Client: My target is a bacterial GIY-YIG nuclease family protein: MRIEGPEVYELAFTPTEFTVLCARGTNRFSGLATNDLPKLYIASIGKKPVYVGLTKQSIRNRLRLGWNAAGEGGYHGYAWRHGNDKATLSVWCHMDAVDRNERDIETVEAEVVFLIRSDGQWPAFQTEIHFHPSTDVHRKVAADIMKHYQL

The starting design is a 69-residue minibinder: SEEERRREEDREHIRKQLHNIYEINPGPAEWVLRLYEVLKERAKRRPDLLLLVEVVEEVYEEEERRRRQ

In silico complex, binder last:
């Protein structure tokens, strides 16, 4: 299980639109953030994680769907886009996912949320969690991800 | 007081999220129990975690009673 990252981006936004700045000075997502493999991303405001998400879409497309959401089908998009004007977005990708299978990255997501919550941090805008049997490999990957946050 | 109001809001937010985990996901009990055990151990050296230990325990017990009936 090879999960690579992070690719780190700064987002500036209103409730209806967003822009991105890459650490390399570009205004676009690149690298592993653009493929169709299973990805985990963490939005943070300040240094505080507020949302952990998954997608097989490019990060740009996934964010665009969230920003364009108007309640159709009960989907209201990213709640954290309200009342805030900037965030850091970090992206990891399951590079060797067989047939783009999401089970391993979903297992890692649950362990990432576990680590955040077990340190007393409770993401204000966290959504769905997918539970699968977890292994030491999943837990180690989640621990490595969380080293990027000073919990 | 302002502190007491914020504590009550945090407690209710945490409870809502935990109950939602049970509502929308099959089989969350092991994950929630594991969270409780780790929090309880860490709270021995971090008293700021005591609210969370209490809330996780309460929700775990409430949801386990509901499931057994």
């Amino acid at each position: 299980m090879r999960i690579e990252g992070p690719e780190v981006y700064e987002l500036a936004f209103t409730p209806t639109e967003f822009t991105v700045l890459c650490a390399r000075g570009t205004n676009r997502f690149s690298g592993l953030a653009t493929n169709d493999l299973p990805k985990l991303y963490i939005a943070s405001i300040g240094k505080k994680p507020v949302y952990v998400g998954l997608t097989k879409q490019s990060i740009r497309n996934r964010l665009r769907l969230g920003w364009n959401a108007a309640g159709e089908g009960g989907y209201h998009g990213y709640a954290w886009r309200h009342g805030n004007d900037k965030a850091t977005l970090s992206v990891w990708c399951h590079m060797d996912a067989v047939d783009r299978n999401e089970r391993d990255i979903e297992t890692v997501e649950a362990e990432v949320v576990f680590l955040i919550r077990s340190d007393g941090q409770w993401p204000a805008f966290q959504t769905e969690i997918h539970f699968h049997p977890s292994t030491d490999v999943h837990r180690k990957v989640a621990a490595d991800i969380m080293k990027h946050y000073q919990l | 007081s302002e502190e007491e109001r914020r504590r009550e809001e945090d407690r209710e937010h945490i409870r809502k999220q935990l109950h939602n985990i049970y509502e929308i996901n099959p089989g969350p009990a092991e994950w929630v129990l594991r969270l409780y055990e780790v929090l309880k151990e860490r709270a021995k050296r971090r008293p700021d975690l005591l609210l969370l230990v209490e809330v996780v325990e309460e929700v775990y017990e409430e949801e386990e009673r509901r499931r057994r009936q």

How does it sit?

Consultant: All structures and binding outcomes here are computed, with no experiment behind them. Residues I mention up to 69 are the binder's, and higher numbers are the target's. Binder helix 1 and the following loop lie along the target loop from Trp122 to Phe131. Helix 2 lies against the target helix carrying Phe114 and Ser118, while helix 3 reaches Gly120 and Trp122.

Client: Asn20, in helix 1, has no lasting target contact. What consequence does N20E have for predicted binding?

Consultant: Predicted binding becomes stronger, making this design the reference, the best so far and the basis for further substitutions. Glu20 touches and hydrogen-bonds to Thr127, which Ile24 and Asn25 now reach too. Engaging this loop more fully may help here.

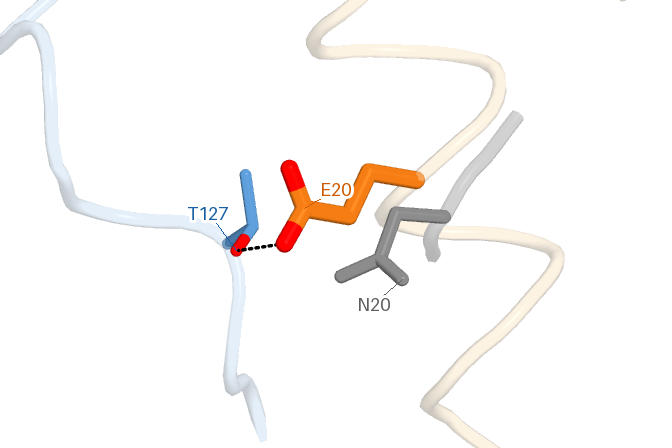
N20E beside target Thr127, with the old side chain gray, the new one orange and target residues blue. The close-ups each come from a single predicted structure, whose polar contacts are dashed; some don't hold up in repeat predictions, and the text doesn't count them.

Client: Loop residue Gly27 grazes Phe131, and Leu35 in helix 2 rests against Phe114, Arg117 and Ser118. Do G27L and L35Q strengthen modelled binding?

Consultant: No, it is predicted to get much weaker. The pose shifts, Leu27 finds no steady partner, and Gln35 hydrogen-bonds to Ser118. Burying a polar amide beside Phe114 may be costly, but either substitution could be responsible.

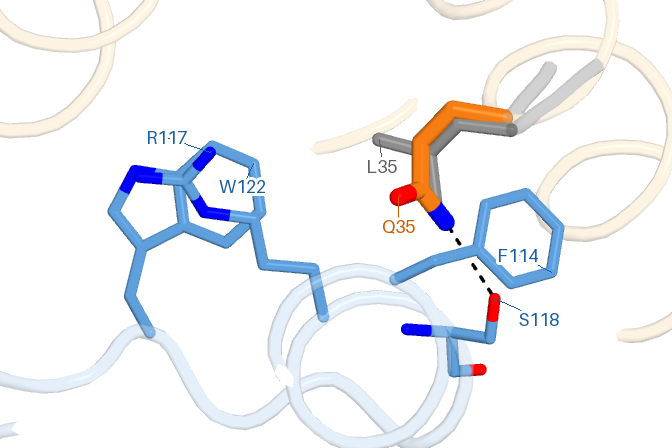
L35Q with target Phe114, Arg117, Ser118 and Trp122.

Client: Loop residue Asn25 hydrogen-bonds to the backbone of Thr127 and Ile129. Does N25A reduce predicted binding?

Consultant: Yes, sharply. Ala25 touches only Phe131. A methyl group cannot form hydrogen bonds, so the target loop probably loses an anchor.

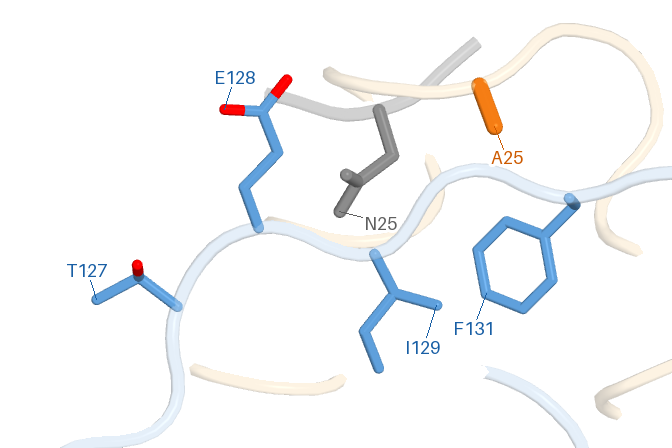
N25A with target Thr127, Glu128, Ile129 and Phe131.

Client: Ile24, in helix 1, leans on Thr127 and Glu128. Frankly, is I24S bad news?

Consultant: Yes, predicted binding suffers badly. Ser24 holds no contact, and Glu20 loses its hydrogen bond. Serine seems too short to reach the loop.

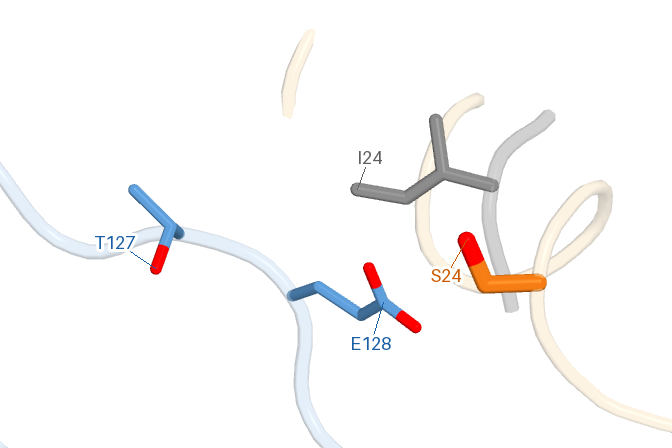
I24S with target Thr127 and Glu128.

Client: Loop residue Arg46 forms a salt bridge with Asp119 and hydrogen-bonds to its backbone. After R46W, is binding expected to be more or less tight?

Consultant: Much less, the prediction suggests. Trp46 makes no stable contact, and Arg42 loses part of its hold on Ser118. A neutral ring probably cannot replace the charge pairing.

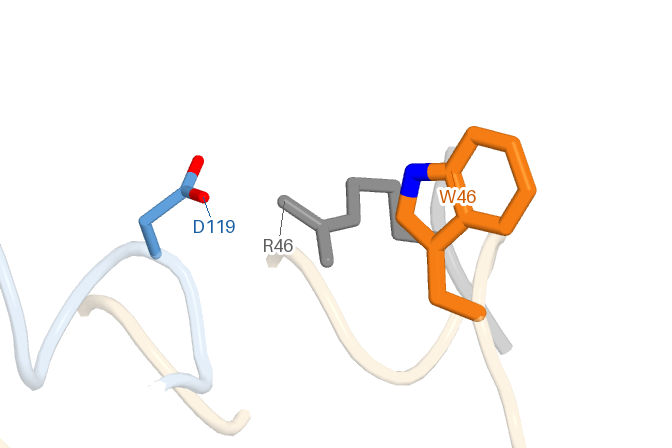
R46W beside target Asp119.

Client: What consequence does R46V have, replacing that same partner of Asp119?

Consultant: Predicted binding becomes weaker, though less drastically. The same contacts disappear, suggesting that arginine's charge and reach matter. They don't explain why tryptophan fares worse.

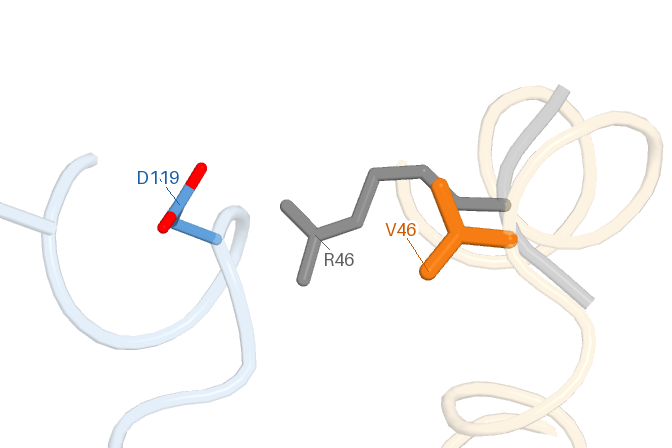
R46V beside target Asp119.

Client: In helix 1, Gln17 hydrogen-bonds to Arg117 and the Pro123 backbone, while Ile24 touches Thr127 and Glu128. Do Q17N and I24R strengthen predicted binding?

Consultant: Yes, and both join the reference. Asn17 hydrogen-bonds to Arg117, Trp122 and the backbone of Ala124 and Gln126. Arg24 keeps the Thr127 contact that serine lost. The shorter amide at 17 may fit the loop better, but neither substitution can be credited alone.

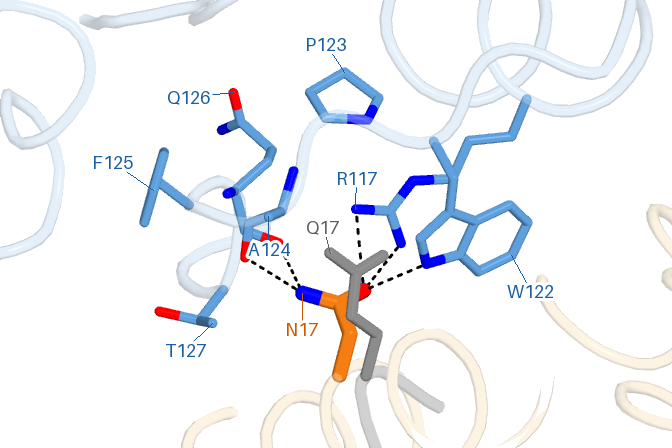
Q17N with target Arg117 and Trp122 through Thr127.

Client: Asn17 and Asn25 both hydrogen-bond to that loop's backbone. Do N17Y and N25L reduce modelled binding?

Consultant: Yes, they reduce it. In a shifted pose, Tyr17 lies against Arg117, Trp122 and Phe131, and Leu25 against Phe131 and His132. This packing apparently fails to repay the hydrogen bonds lost at both positions.

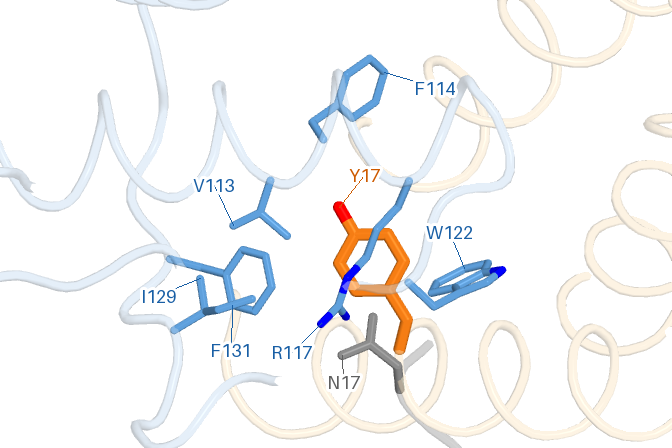
N17Y near target Arg117, Trp122 and Phe131, with the old binder laid onto the new pose.

Client: In helix 2, Pro28 touches Phe131, and Arg42 hydrogen-bonds to both the backbone and side chain of Ser118. Are P28V and R42K bad news?

Consultant: Yes, predicted binding suffers greatly. Val28 still meets Phe131, while Lys42 keeps only the backbone bond. Lysine may miss arginine's branched set of donors, though losing proline's rigidity could also matter.

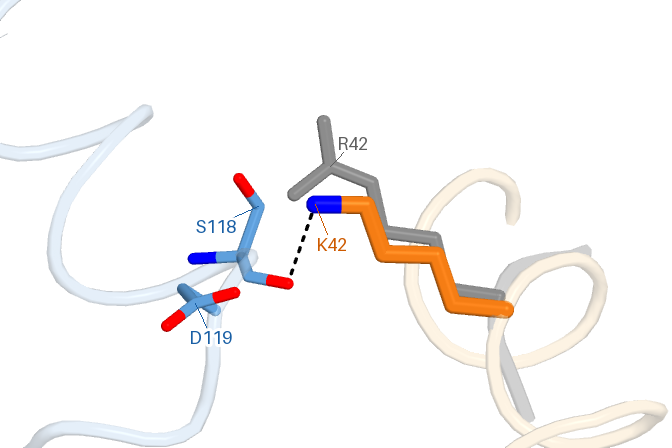
R42K with target Ser118 and Asp119.

Client: In helix 1, His13 rests on Ala124 and Ile14 on Trp122. After H13N and I14F, is modelled binding tighter or looser?

Consultant: Apparently neither, so the reference stays. Phe14 keeps the Trp122 contact, Leu18 loses its own, and Asn13 has no steady partner. This edge may be tolerant, or the effects may cancel.

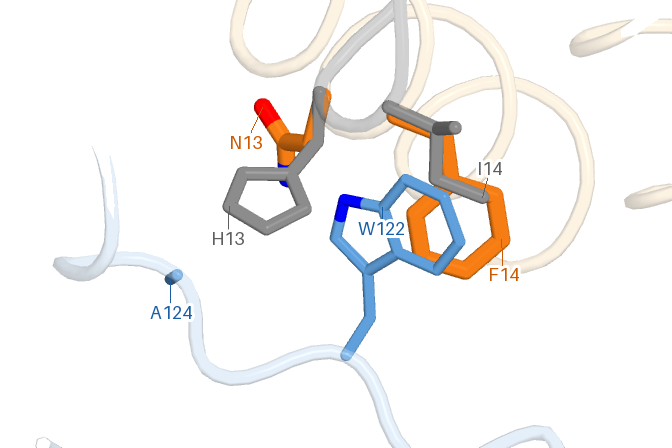
H13N and I14F with target Trp122 and Ala124.

Client: Leu52, in helix 3, sits against Gly120 and Trp122. What does L52H do?

Consultant: Predicted binding becomes stronger, and this design is the new reference. His52 still touches Gly120 and hydrogen-bonds to Trp122, so a polar ring plausibly suits this spot. Elsewhere, Glu20 and Arg24 gain hydrogen bonds to Thr127, while Asn17 loses those to Trp122 and Gln126.

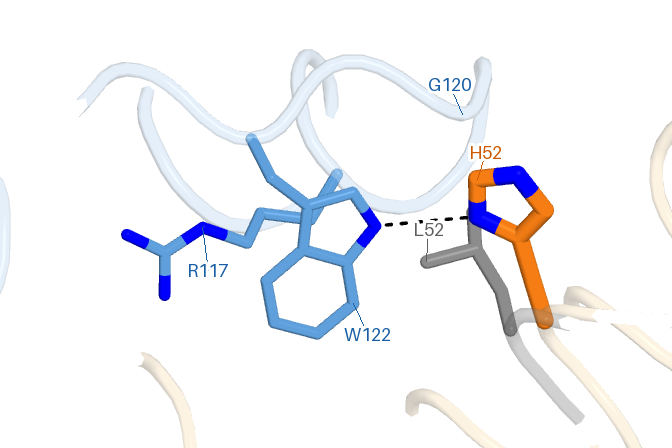
L52H with target Arg117, Gly120 and Trp122.

Client: Trp31, in helix 2, hydrogen-bonds to the Ala110 backbone and nestles among Val113, Phe114, Arg117, Ile129 and Phe131. Does W31Y strengthen predicted binding?

Consultant: No, it gets far weaker. Tyr31 keeps both phenylalanines and hydrogen-bonds to Arg117, but loses Ala110, Val113 and Ile129. The pocket seems to prefer the indole's shape and the placement of its NH.

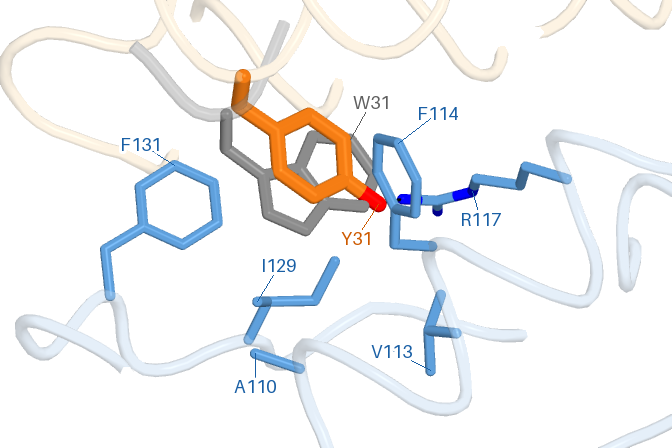
W31Y with target Ala110, Val113, Phe114, Arg117, Ile129 and Phe131.

Client: Glu20 hydrogen-bonds to Thr127. Does reverting it with E20N reduce predicted binding?

Consultant: No, it holds, and the reference keeps Glu20. Asn20 touches Thr127 without the hydrogen bond, which therefore looks dispensable in this design, despite the earlier gain from N20E.

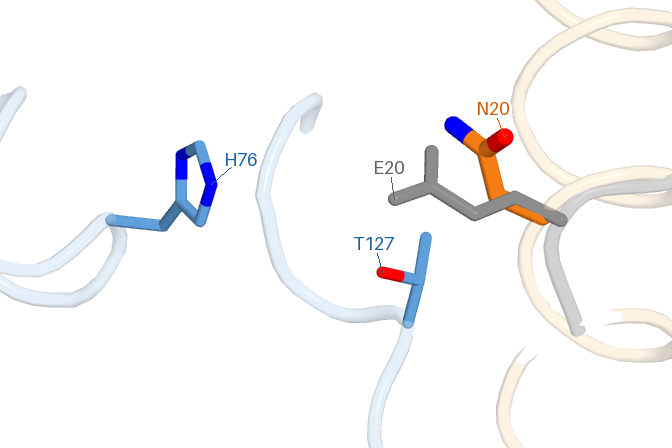
E20N with target His76 and Thr127.

Client: Asn25 grips the backbone of Thr127 and Ile129, and Trp31 fills the pocket beside Phe114. Are N25R and W31V bad news?

Consultant: Yes, predicted binding suffers heavily. Both new residues contact only Phe131, with Arg25 bonding to its backbone. Disturbing two anchors together probably explains the drop.

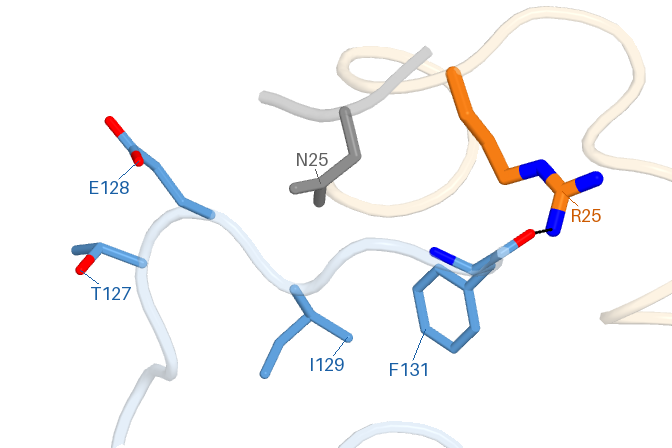
N25R with target Thr127, Glu128, Ile129 and Phe131.

Client: His13 touches Ala124 and now bonds to the Trp122 backbone. Arg34, in helix 2, pairs with Glu111 and touches Phe114 and the like-charged Arg139. After H13F and R34F, is modelled binding more or less tight?

Consultant: Far less, it seems. No reliable pose emerges, so new contacts cannot be read. Losing the Glu111 salt bridge may outweigh any relief from repulsion, but H13F could contribute too.

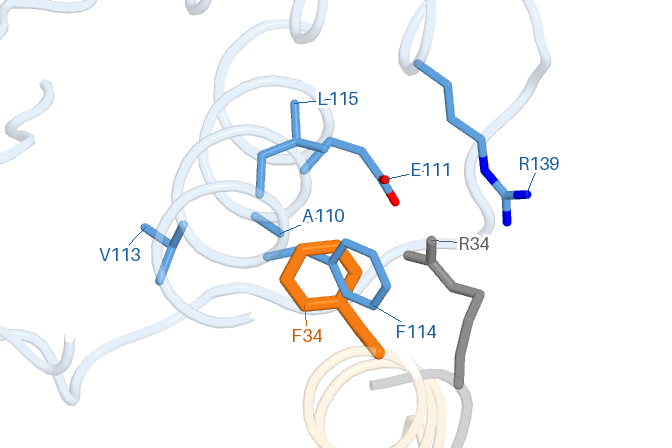
R34F laid onto the earlier design's pose, near target Glu111, Phe114 and Arg139.

Client: What consequence does W31V have alone, in the pocket between Phe114 and Phe131?

Consultant: Predicted binding becomes weaker. Val31 reaches only Phe131, probably leaving the pocket underfilled. The drop is milder than with N25R included, which again suggests Asn25 matters. It is also milder than with tyrosine, so size cannot be the whole explanation.

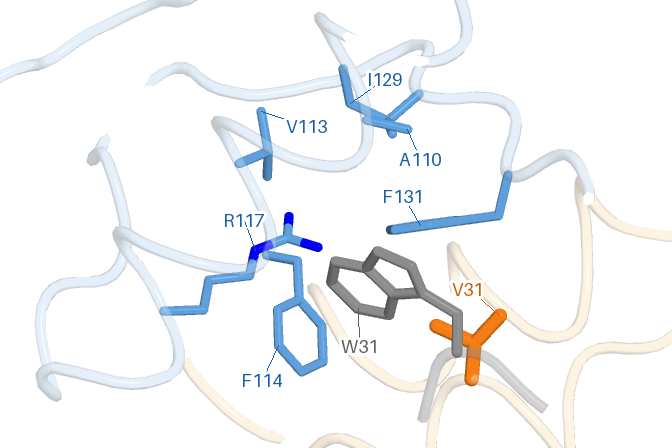
W31V with target Ala110, Val113, Phe114, Arg117, Ile129 and Phe131.

Client: Leu39, in helix 2, lies against Ser118. Does L39D strengthen predicted binding?

Consultant: No, it gets much weaker, and the binder's placement becomes uncertain. A carboxylate may be costly to bury there, especially near the acidic Asp119.

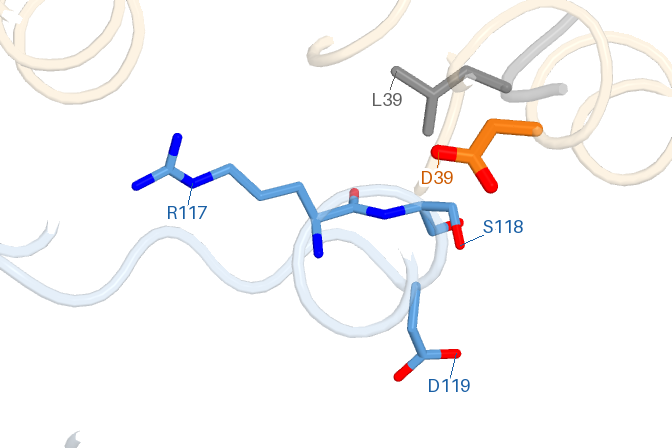
L39D laid onto the earlier design's pose, with target Arg117, Ser118 and Asp119.

Client: Arg42 touches Ser118 and bonds to its backbone and hydroxyl. Does R42I reduce predicted binding?

Consultant: Yes, severely, leaving no trustworthy pose. Isoleucine's side chain cannot donate hydrogen bonds, which this position probably needs.

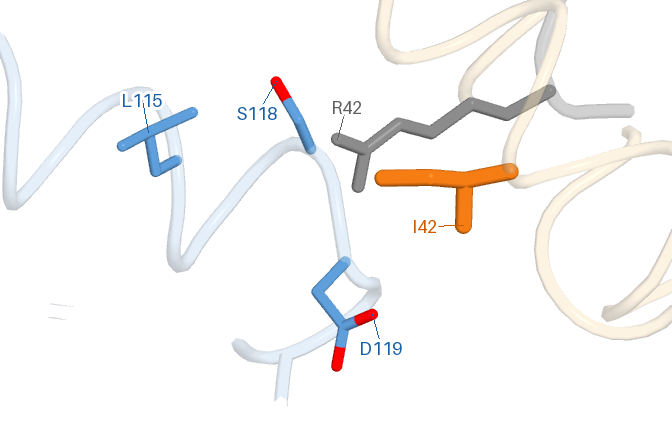
R42I with target Leu115, Ser118 and Asp119.

Client: Which design comes out best?

Consultant: The one carrying Q17N, N20E, I24R and L52H. Its interface is confidently modelled, and it is predicted to bind far better than the start: SEEERRREEDREHIRKNLHEIYERNPGPAEWVLRLYEVLKERAKRRPDLLLHVEVVEEVYEEEERRRRQ

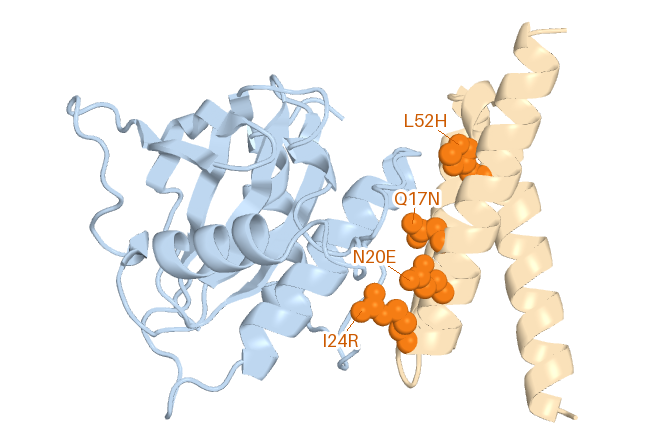
The final complex, with the target pale blue, the binder pale orange and side chains that differ from the start as orange spheres.

Client: So what does this target want from a binder?

Consultant: The predictions favor a hydrophobic center ringed by well-placed polar groups. In the center, they favor tryptophan at 31 between Phe114 and Phe131, leucine at 39 and probably leucine at 35. Around it, they favor Asn25 for the loop backbone, Arg42 for Ser118, Arg46 for Asp119, His52 for Trp122, and enough length at 24 to reach Thr127. Asn17 and Arg34 look useful, though that evidence comes from paired substitutions. Position 20 accepts glutamate or asparagine in the final setting.

They disfavor shrinking Trp31, putting serine at 24 or aspartate at 39, and trading the hydrogen-bonding side chains at 25, 42 or 46 for hydrophobic ones.